Mutating a minibinder against the bS18 alanine N-acetyltransferase

The target is [ribosomal protein bS18]-alanine N-acetyltransferase, an enzyme that acetylates the N-terminus of a ribosomal protein.

Target sequence: MRDTDIDTVMAIETRAYPFPWTDGIFRDCLNACYPSWLLMQNGSIVGYGVISIAAREAHILNICIDPDAQSHGHGRRLLRALVRIARAQNAERIFLEVRPSNPRAIALYFDEGFNEIGRRPRYYPAHAGREDAIVMAMELLPEA

The site comprises a target strand (S36 to Q41), its flanking loops, the N-terminus and a helix face running from H74 to Q89. The binder has 64 residues.

Starting design: MIELILYLQRNGREFVVRIRREDGRVKAEIAVRRVGSDEVEYYEIEAPDDEEELLKRIIKEFGI

A model of the two together, with the target as the first chain:
């Protein structure tokens, strides 16, 4: 992701989430030099992911598929790409947070080898107060 | 056409890795630039229809 992609990414982010990241948060990630992926379909951005890797741990900070491009296996492909870079940069574990109200994402993360390791109470904003985060993690074994 | 584009920095260099599937093969174009330089070096790598194997080769060859 480059600075010139942020307006397009924000359009997707705003469609995908009732409580989206701001453009400032994306710029902060770029300034921190966090690795990022774009998923392109026919020359258009249809997904993106941002990951932080330090101290043998990785955190998926954002992973998003444009709602108009969902149900084509894009989420699985993007998740695998994020995990691959974490493994390549010697992360031993990879973490993410997910809303309990997102059962499709939770199912994908379980299928790909993540497990629930905890919860952060009232982590996410919601219309009727706040929603917990499920914290999920996967061990990244060295390749033989 | 589906394309994955990786952006990362390591060891004072910026990497842009474009990965696409074409006709049962997976191709990558790697652009490498030293931070603060306008000079870009380009590399290409192919693998038979295995994006994971292609990424493994890129990571190993470029020290990512």
């Amino acid at each position: 992701m480059r600075d010139t992609d942020i307006d397009t990414v924000m359009a997707i982010e705003t469609r995908a989430y009732p409580f989206p990241w701001t453009d400032g948060i994306f710029r902060d990630c770029l300034n921190a030099c966090y690795p990022s992926w774009l998923l392109m379909q026919n020359g258009s951005i249809v997904g993106y992911g941002v990951i932080s890797i330090a101290a043998r741990e990785a955190h998926i900070l954002n992973i998003c598929i444009d709602p108009d491009a969902q149900s084509h296996g894009h989420g699985r492909r993007l998740l695998r790409a994020l995990v691959r870079i974490a493994r390549a940069q010697n992360a031993e574990r990879i973490f993410l947070e997910v809303r309990p109200s997102n059962p499709r994402a939770i199912a994908l993360y379980f299928d790909e080898g993540f497990n629930e390791i905890g919860r952060r109470p009232r982590y996410y904003p919601a219309h009727a107060g706040r929603e917990d985060a499920i914290v999920m993690a996967m061990e990244l074994l060295p390749e033989a | 056409m589906i394309e994955l584009i990786l952006y990362l920095q390591r060891n004072g260099r910026e990497f842009v890795v474009r990965i696409r599937r074409e006709d049962g093969r997976v191709k990558a174009e790697i652009a490498v630039r030293r931070v603060g330089s306008d000079e870009v070096e380009y590399y290409e790598i192919e693998a038979p229809d295995d994006e994971e194997e292609l990424l493994k080769r890129i990571i190993k060859e470029f020290g990512i």

Its first strand pairs with the target strand, and its helix lies against the target helix. All structures here are computed models, and every binding outcome is a prediction drawn from them. Each design mutates the best design so far and is compared with it.

1. What happens with L to I at position 4 and K to R at position 56? Result: The pair is predicted to destabilize the complex and is dropped. In the binder's first strand, I4 still touches target W37 and R77 but loses L39, perhaps because it branches closer to the backbone. Helix residue R56 keeps the salt bridge to target E143 but sits near the like-charged target R84.

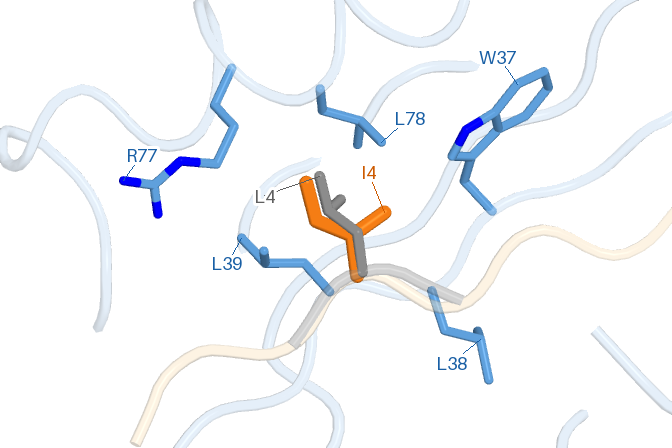
L to I at position 4 beside target W37, L39 and R77, with the old side chain gray, the new one orange and target residues blue. These views use one predicted model apiece and draw its polar contacts as dashes; the text follows the consensus of the predictions, so the two can differ.

2. How do M to S at position 1 and E to Q at position 52 fare? Result: They are predicted to stabilize the complex, giving a new best design so far. The binder's first residue keeps its backbone hydrogen bonds to target N42. In the helix, Q52 trades a salt bridge with target R84 for a hydrogen bond. Removing the negative charge near target E143 may help, though neither mutation is tested alone.

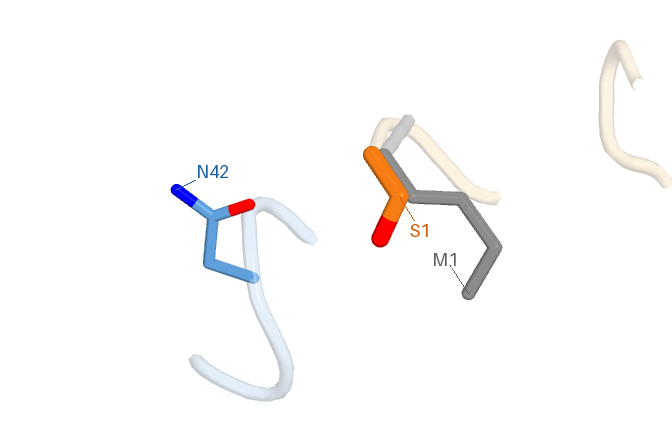
M to S at position 1, beside target N42.

3. What about I to T at position 2 and L to V at position 8? Result: Predicted stability is essentially unchanged, so neither is kept. Binder T2 still rests against target Q41 and adds a hydrogen bond to R77, while binder V8 maintains contact with target P35. Both strand positions seem to tolerate these smaller, branched side chains.

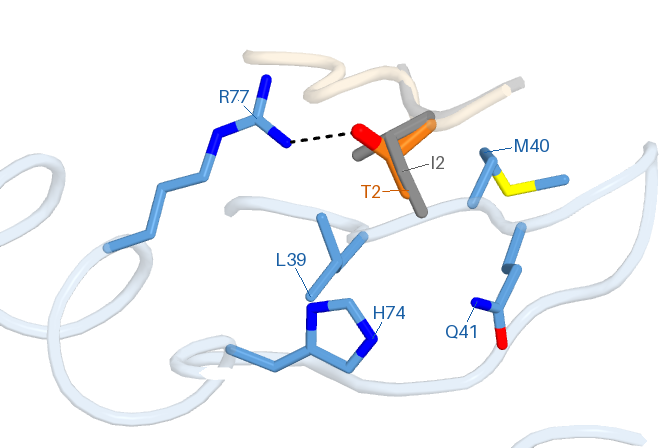
I to T at position 2, near target Q41 and R77.

4. What follows from S to T at position 1 and L to K at position 8? Result: This design is predicted to destabilize the complex greatly and is discarded. Binder T1 bonds to target N42 as before, but binder K8 leaves target P35, and binder Y7 loses its backbone bond to target S36. A charged side chain probably suits the nonpolar proline ring poorly.

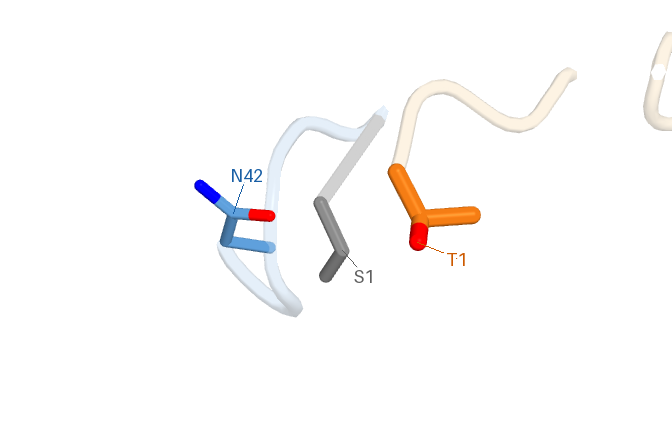
S to T at position 1, beside target N42.

5. How does the complex respond to A to V at position 47 and Q to E at position 52? Result: Destabilization is predicted, and both are dropped. Binder position 47 has no lasting target contact either way. Binder E52 touches target R84 without the hydrogen bond that Q52 makes. This supports glutamine here, although V47 could affect the binder's own fold.

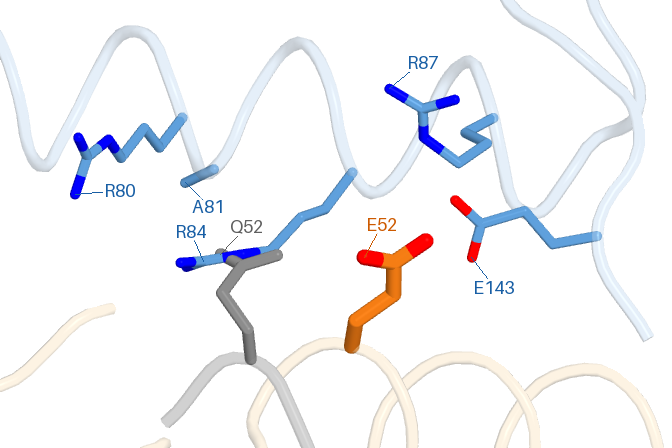
Q to E at position 52, near target R84, R87 and E143.

6. What do L to M at position 55 and K to R at position 56 do? Result: Together they are predicted to stabilize the complex, and this becomes the best design so far. From the binder helix, M55 keeps target W37 and exchanges R84 for I85 and A88, a nonpolar patch that plausibly suits flexible methionine. Binder R56 merely grazes target A88, giving up both lysine's salt bridge to E143 and its proximity to the positive R84. Binder R10 gains a hydrogen bond to target Q89.

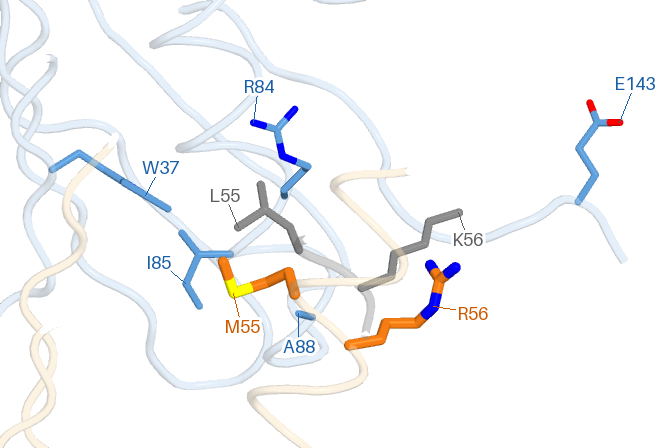
L to M at position 55 and K to R at position 56, with target W37, R84, I85, A88 and E143.

7. What comes of E to D at position 3 and L to Y at position 6? Result: A large destabilization is predicted, so neither stays. Binder D3 preserves the backbone bond to target M40. Binder Y6 keeps target W37 and reaches P35, while binder L8 loses P35, suggesting that the bulky ring displaces its neighbor.

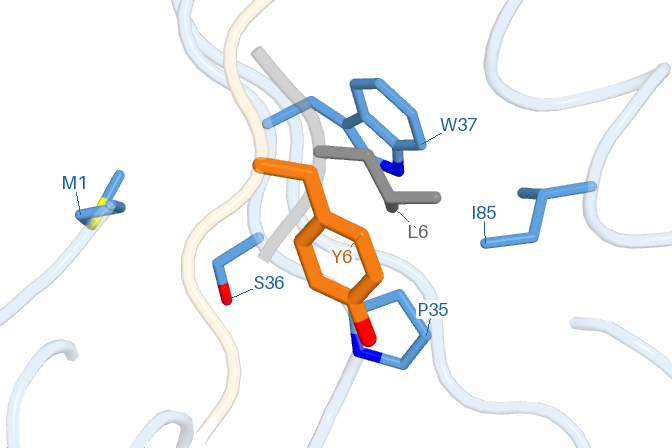
L to Y at position 6, near target P35 and W37.

8. How do I to G at position 2 and Q to M at position 9 compare? Result: They are predicted to destabilize the complex and are set aside. Binder M9 touches target C33 as glutamine does. Binder G2 makes a backbone bond to target R77 but has no side chain to pack against it or Q41. Binder S1 loses its bonds to target N42, so flexible glycine may fray the strand's end.

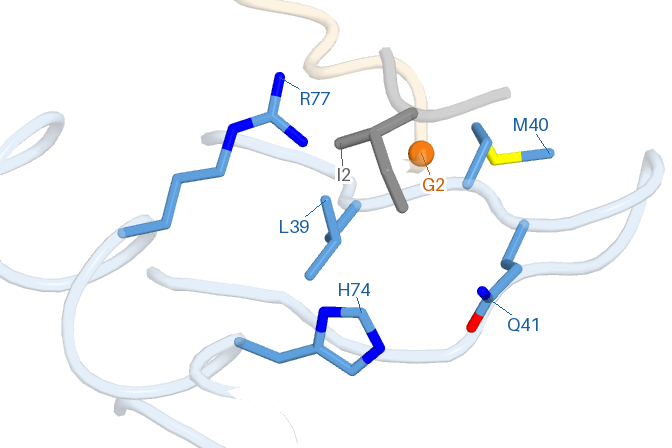
I to G at position 2, near target Q41 and R77.

9. What is the effect of L to M at position 6 and L to H at position 8? Result: The complex is predicted to be destabilized, and both leucines remain. Binder M6 adds target I85 to its W37 contact, and binder H8 still meets target P35. Binder R10 and Q52 lose hydrogen bonds to target Q89 and R87, respectively, but the mutated residues' own contacts do not explain the outcome.

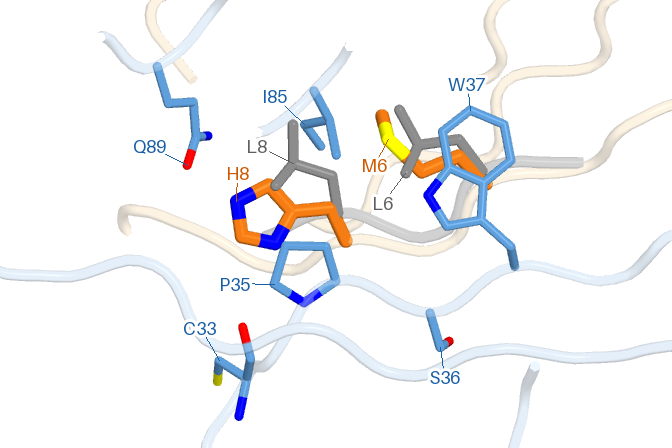
L to M at position 6 and L to H at position 8, with target P35, W37 and I85.

10. What happens with E to A at position 3 and L to R at position 6? Result: These are predicted to destabilize the complex severely and are dropped. Binder A3 retains the backbone bond to target M40. Binder R6, like tyrosine, spreads from target W37 onto P35. Binder L8 again loses P35, and binder Y7 loses target S36 and L38. A long, charged side chain here may disturb the strand pairing.

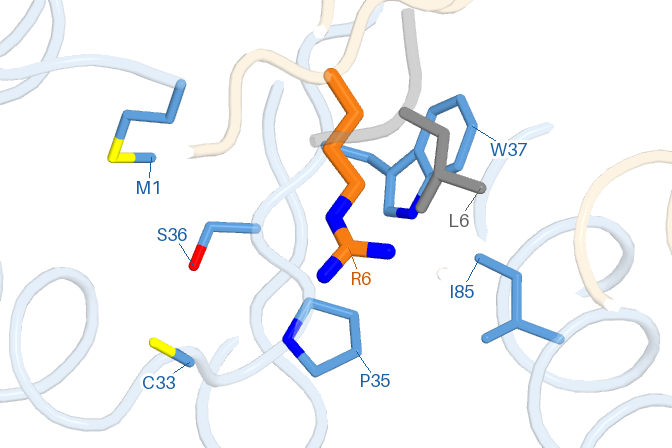
L to R at position 6, near target P35 and W37.

11. What about R to M at position 10 and Q to Y at position 52? Result: Strong destabilization is predicted, and neither is kept. Binder M10 touches target Q89 but no longer hydrogen-bonds to it. Binder Y52 bonds to target E143, giving up glutamine's bonds to R87 and the R84 backbone. Binder M55 also loses target I85, so the ring may shift the helix.

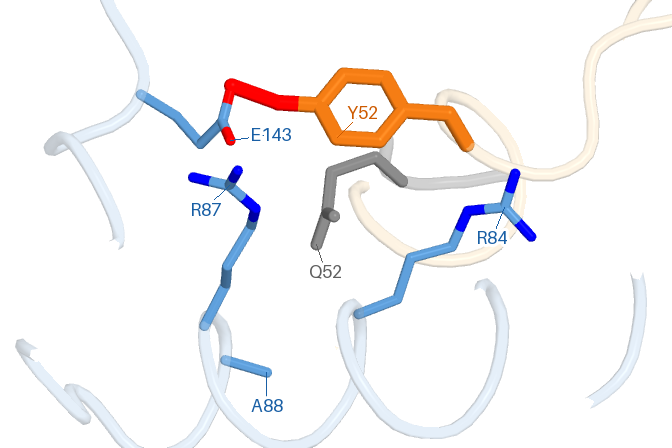
Q to Y at position 52, with target R84, R87 and E143.

12. How do R to Q at position 10 and E to Q at position 51 fare? Result: Predicted stability holds about level, and the best design so far stands. Binder Q10 preserves the hydrogen bond to target Q89. Helix residue Q51 replaces a salt bridge to target R84 with a hydrogen bond. Polar contact apparently suffices at both positions without charge.

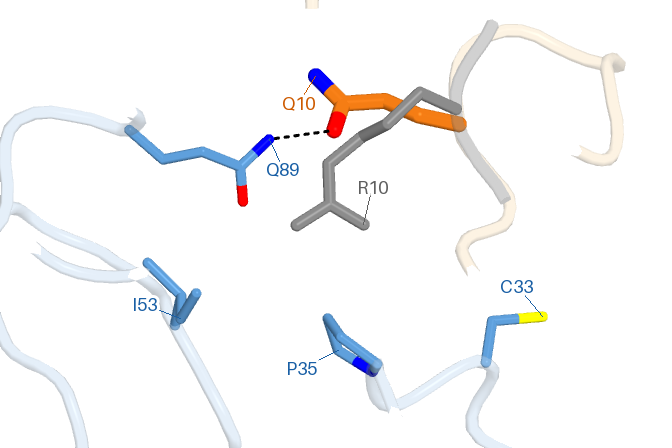
R to Q at position 10, near target Q89.

13. What follows from R to L at position 10 and I to E at position 59? Result: The pair is predicted to destabilize the complex and is discarded. Binder L10 loses target Q89. Helix residue E59 leaves target I85, touches A88 and forms a salt bridge with R84, but approaches the negative E143. The bridge seemingly cannot offset these costs.

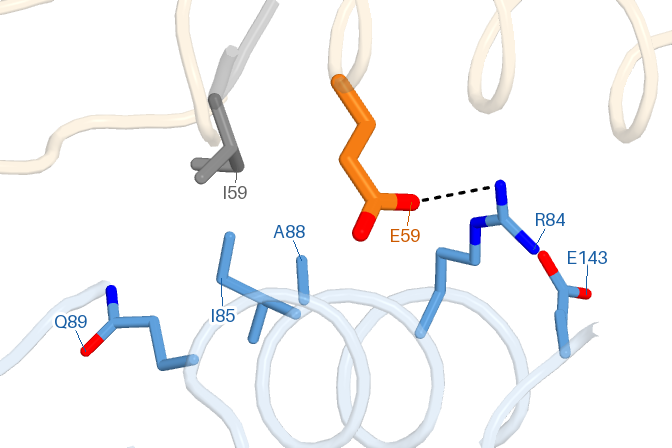
I to E at position 59, with target R84, I85 and E143.

14. What do I to A at position 2 and Y to L at position 7 do? Result: A large destabilization is predicted, so both are dropped. Binder A2 touches target L39 and bonds to R77 through its backbone, but loses Q41. As with glycine, binder S1 releases target N42. Binder L7 keeps target R2 and S36 but loses M1 and L38, probably lacking the ring's breadth.

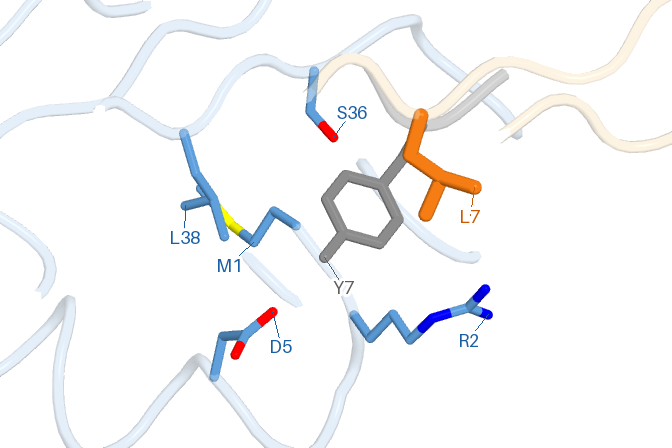
Y to L at position 7, with target M1, R2 and L38.

15. What comes of M to S at position 55 and I to F at position 59? Result: They are predicted to destabilize the complex, and neither is retained. Binder S55 hydrogen-bonds to target R84 but abandons W37, I85 and A88. Binder F59 extends from target I85 to R84 and A88, apparently without making up for methionine's packing.

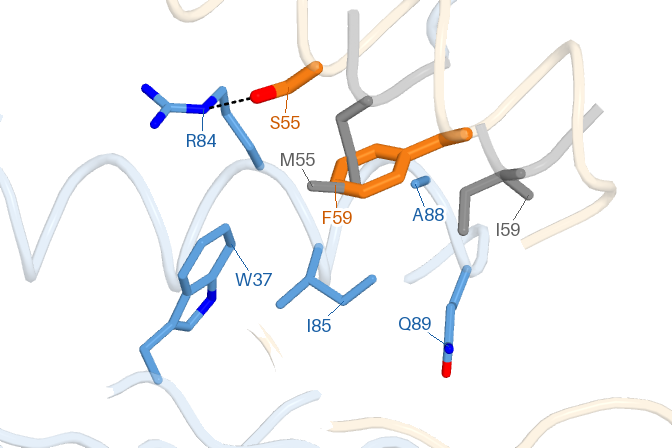
M to S at position 55 and I to F at position 59, with target W37, R84, I85 and A88.

16. What is the effect of I to H at position 2 and R to F at position 10? Result: This design is predicted to destabilize the complex greatly and is dropped. Binder H2 bonds to target Q41 and touches H74 but loses R77. Binder F10 rests on target Q89 without a hydrogen bond, and binder E51 loses target R84. Either ring could be responsible.

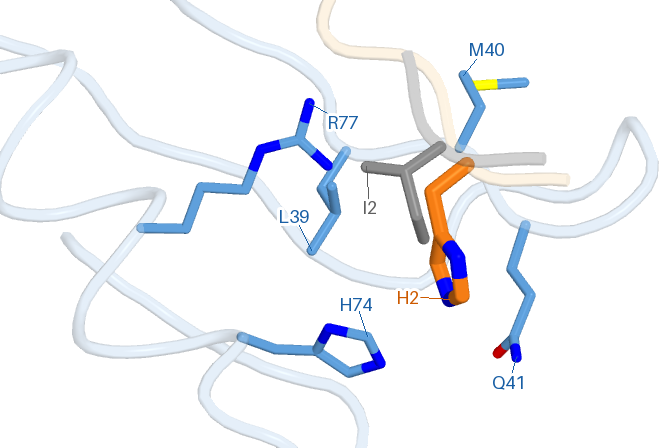
I to H at position 2, near target Q41, H74 and R77.

The best design overall is design 6, carrying S1, Q52, M55 and R56. Its complex is predicted to be far more stable than the starting one, with a confidently modeled interface.

Final design: SIELILYLQRNGREFVVRIRREDGRVKAEIAVRRVGSDEVEYYEIEAPDDEQELMRRIIKEFGI

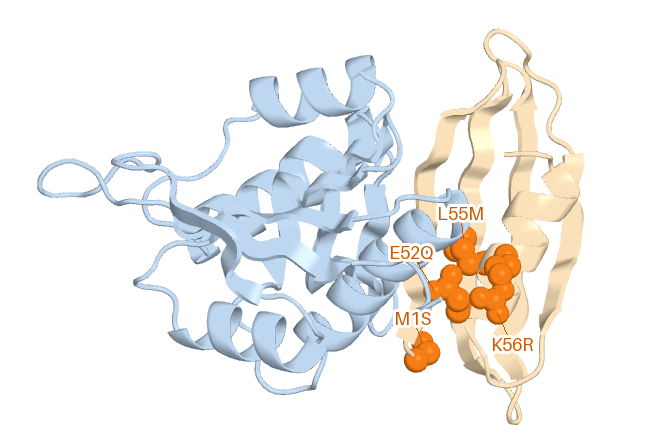
The final complex, with the target pale blue, the binder pale orange and side chains that differ from the start as orange spheres.

Because mutations come in pairs, individual preferences remain inferences. The predictions favor a binder strand whose positions 1, 3, 5 and 7 pair through the backbone with target N42, M40, L38 and S36. Along it, they favor I or T at position 2, leucines at 4 and 6 against target W37, tyrosine at 7, L or V at 8 against target P35, and a hydrogen-bonding R or Q at 10 for target Q89.

In the binder helix, they favor E or Q at 51 and Q at 52 beside target R84, with nonpolar M55 and I59 covering the patch of target W37, I85 and A88. R56 is carried along, but its own benefit is unclear.

The predictions disfavor G, A or H at binder position 2, bulky or charged replacements at 6 and 8, nonpolar residues at 10, tyrosine at 52, serine at 55, and acidic residues at 52 or 59, near target E143.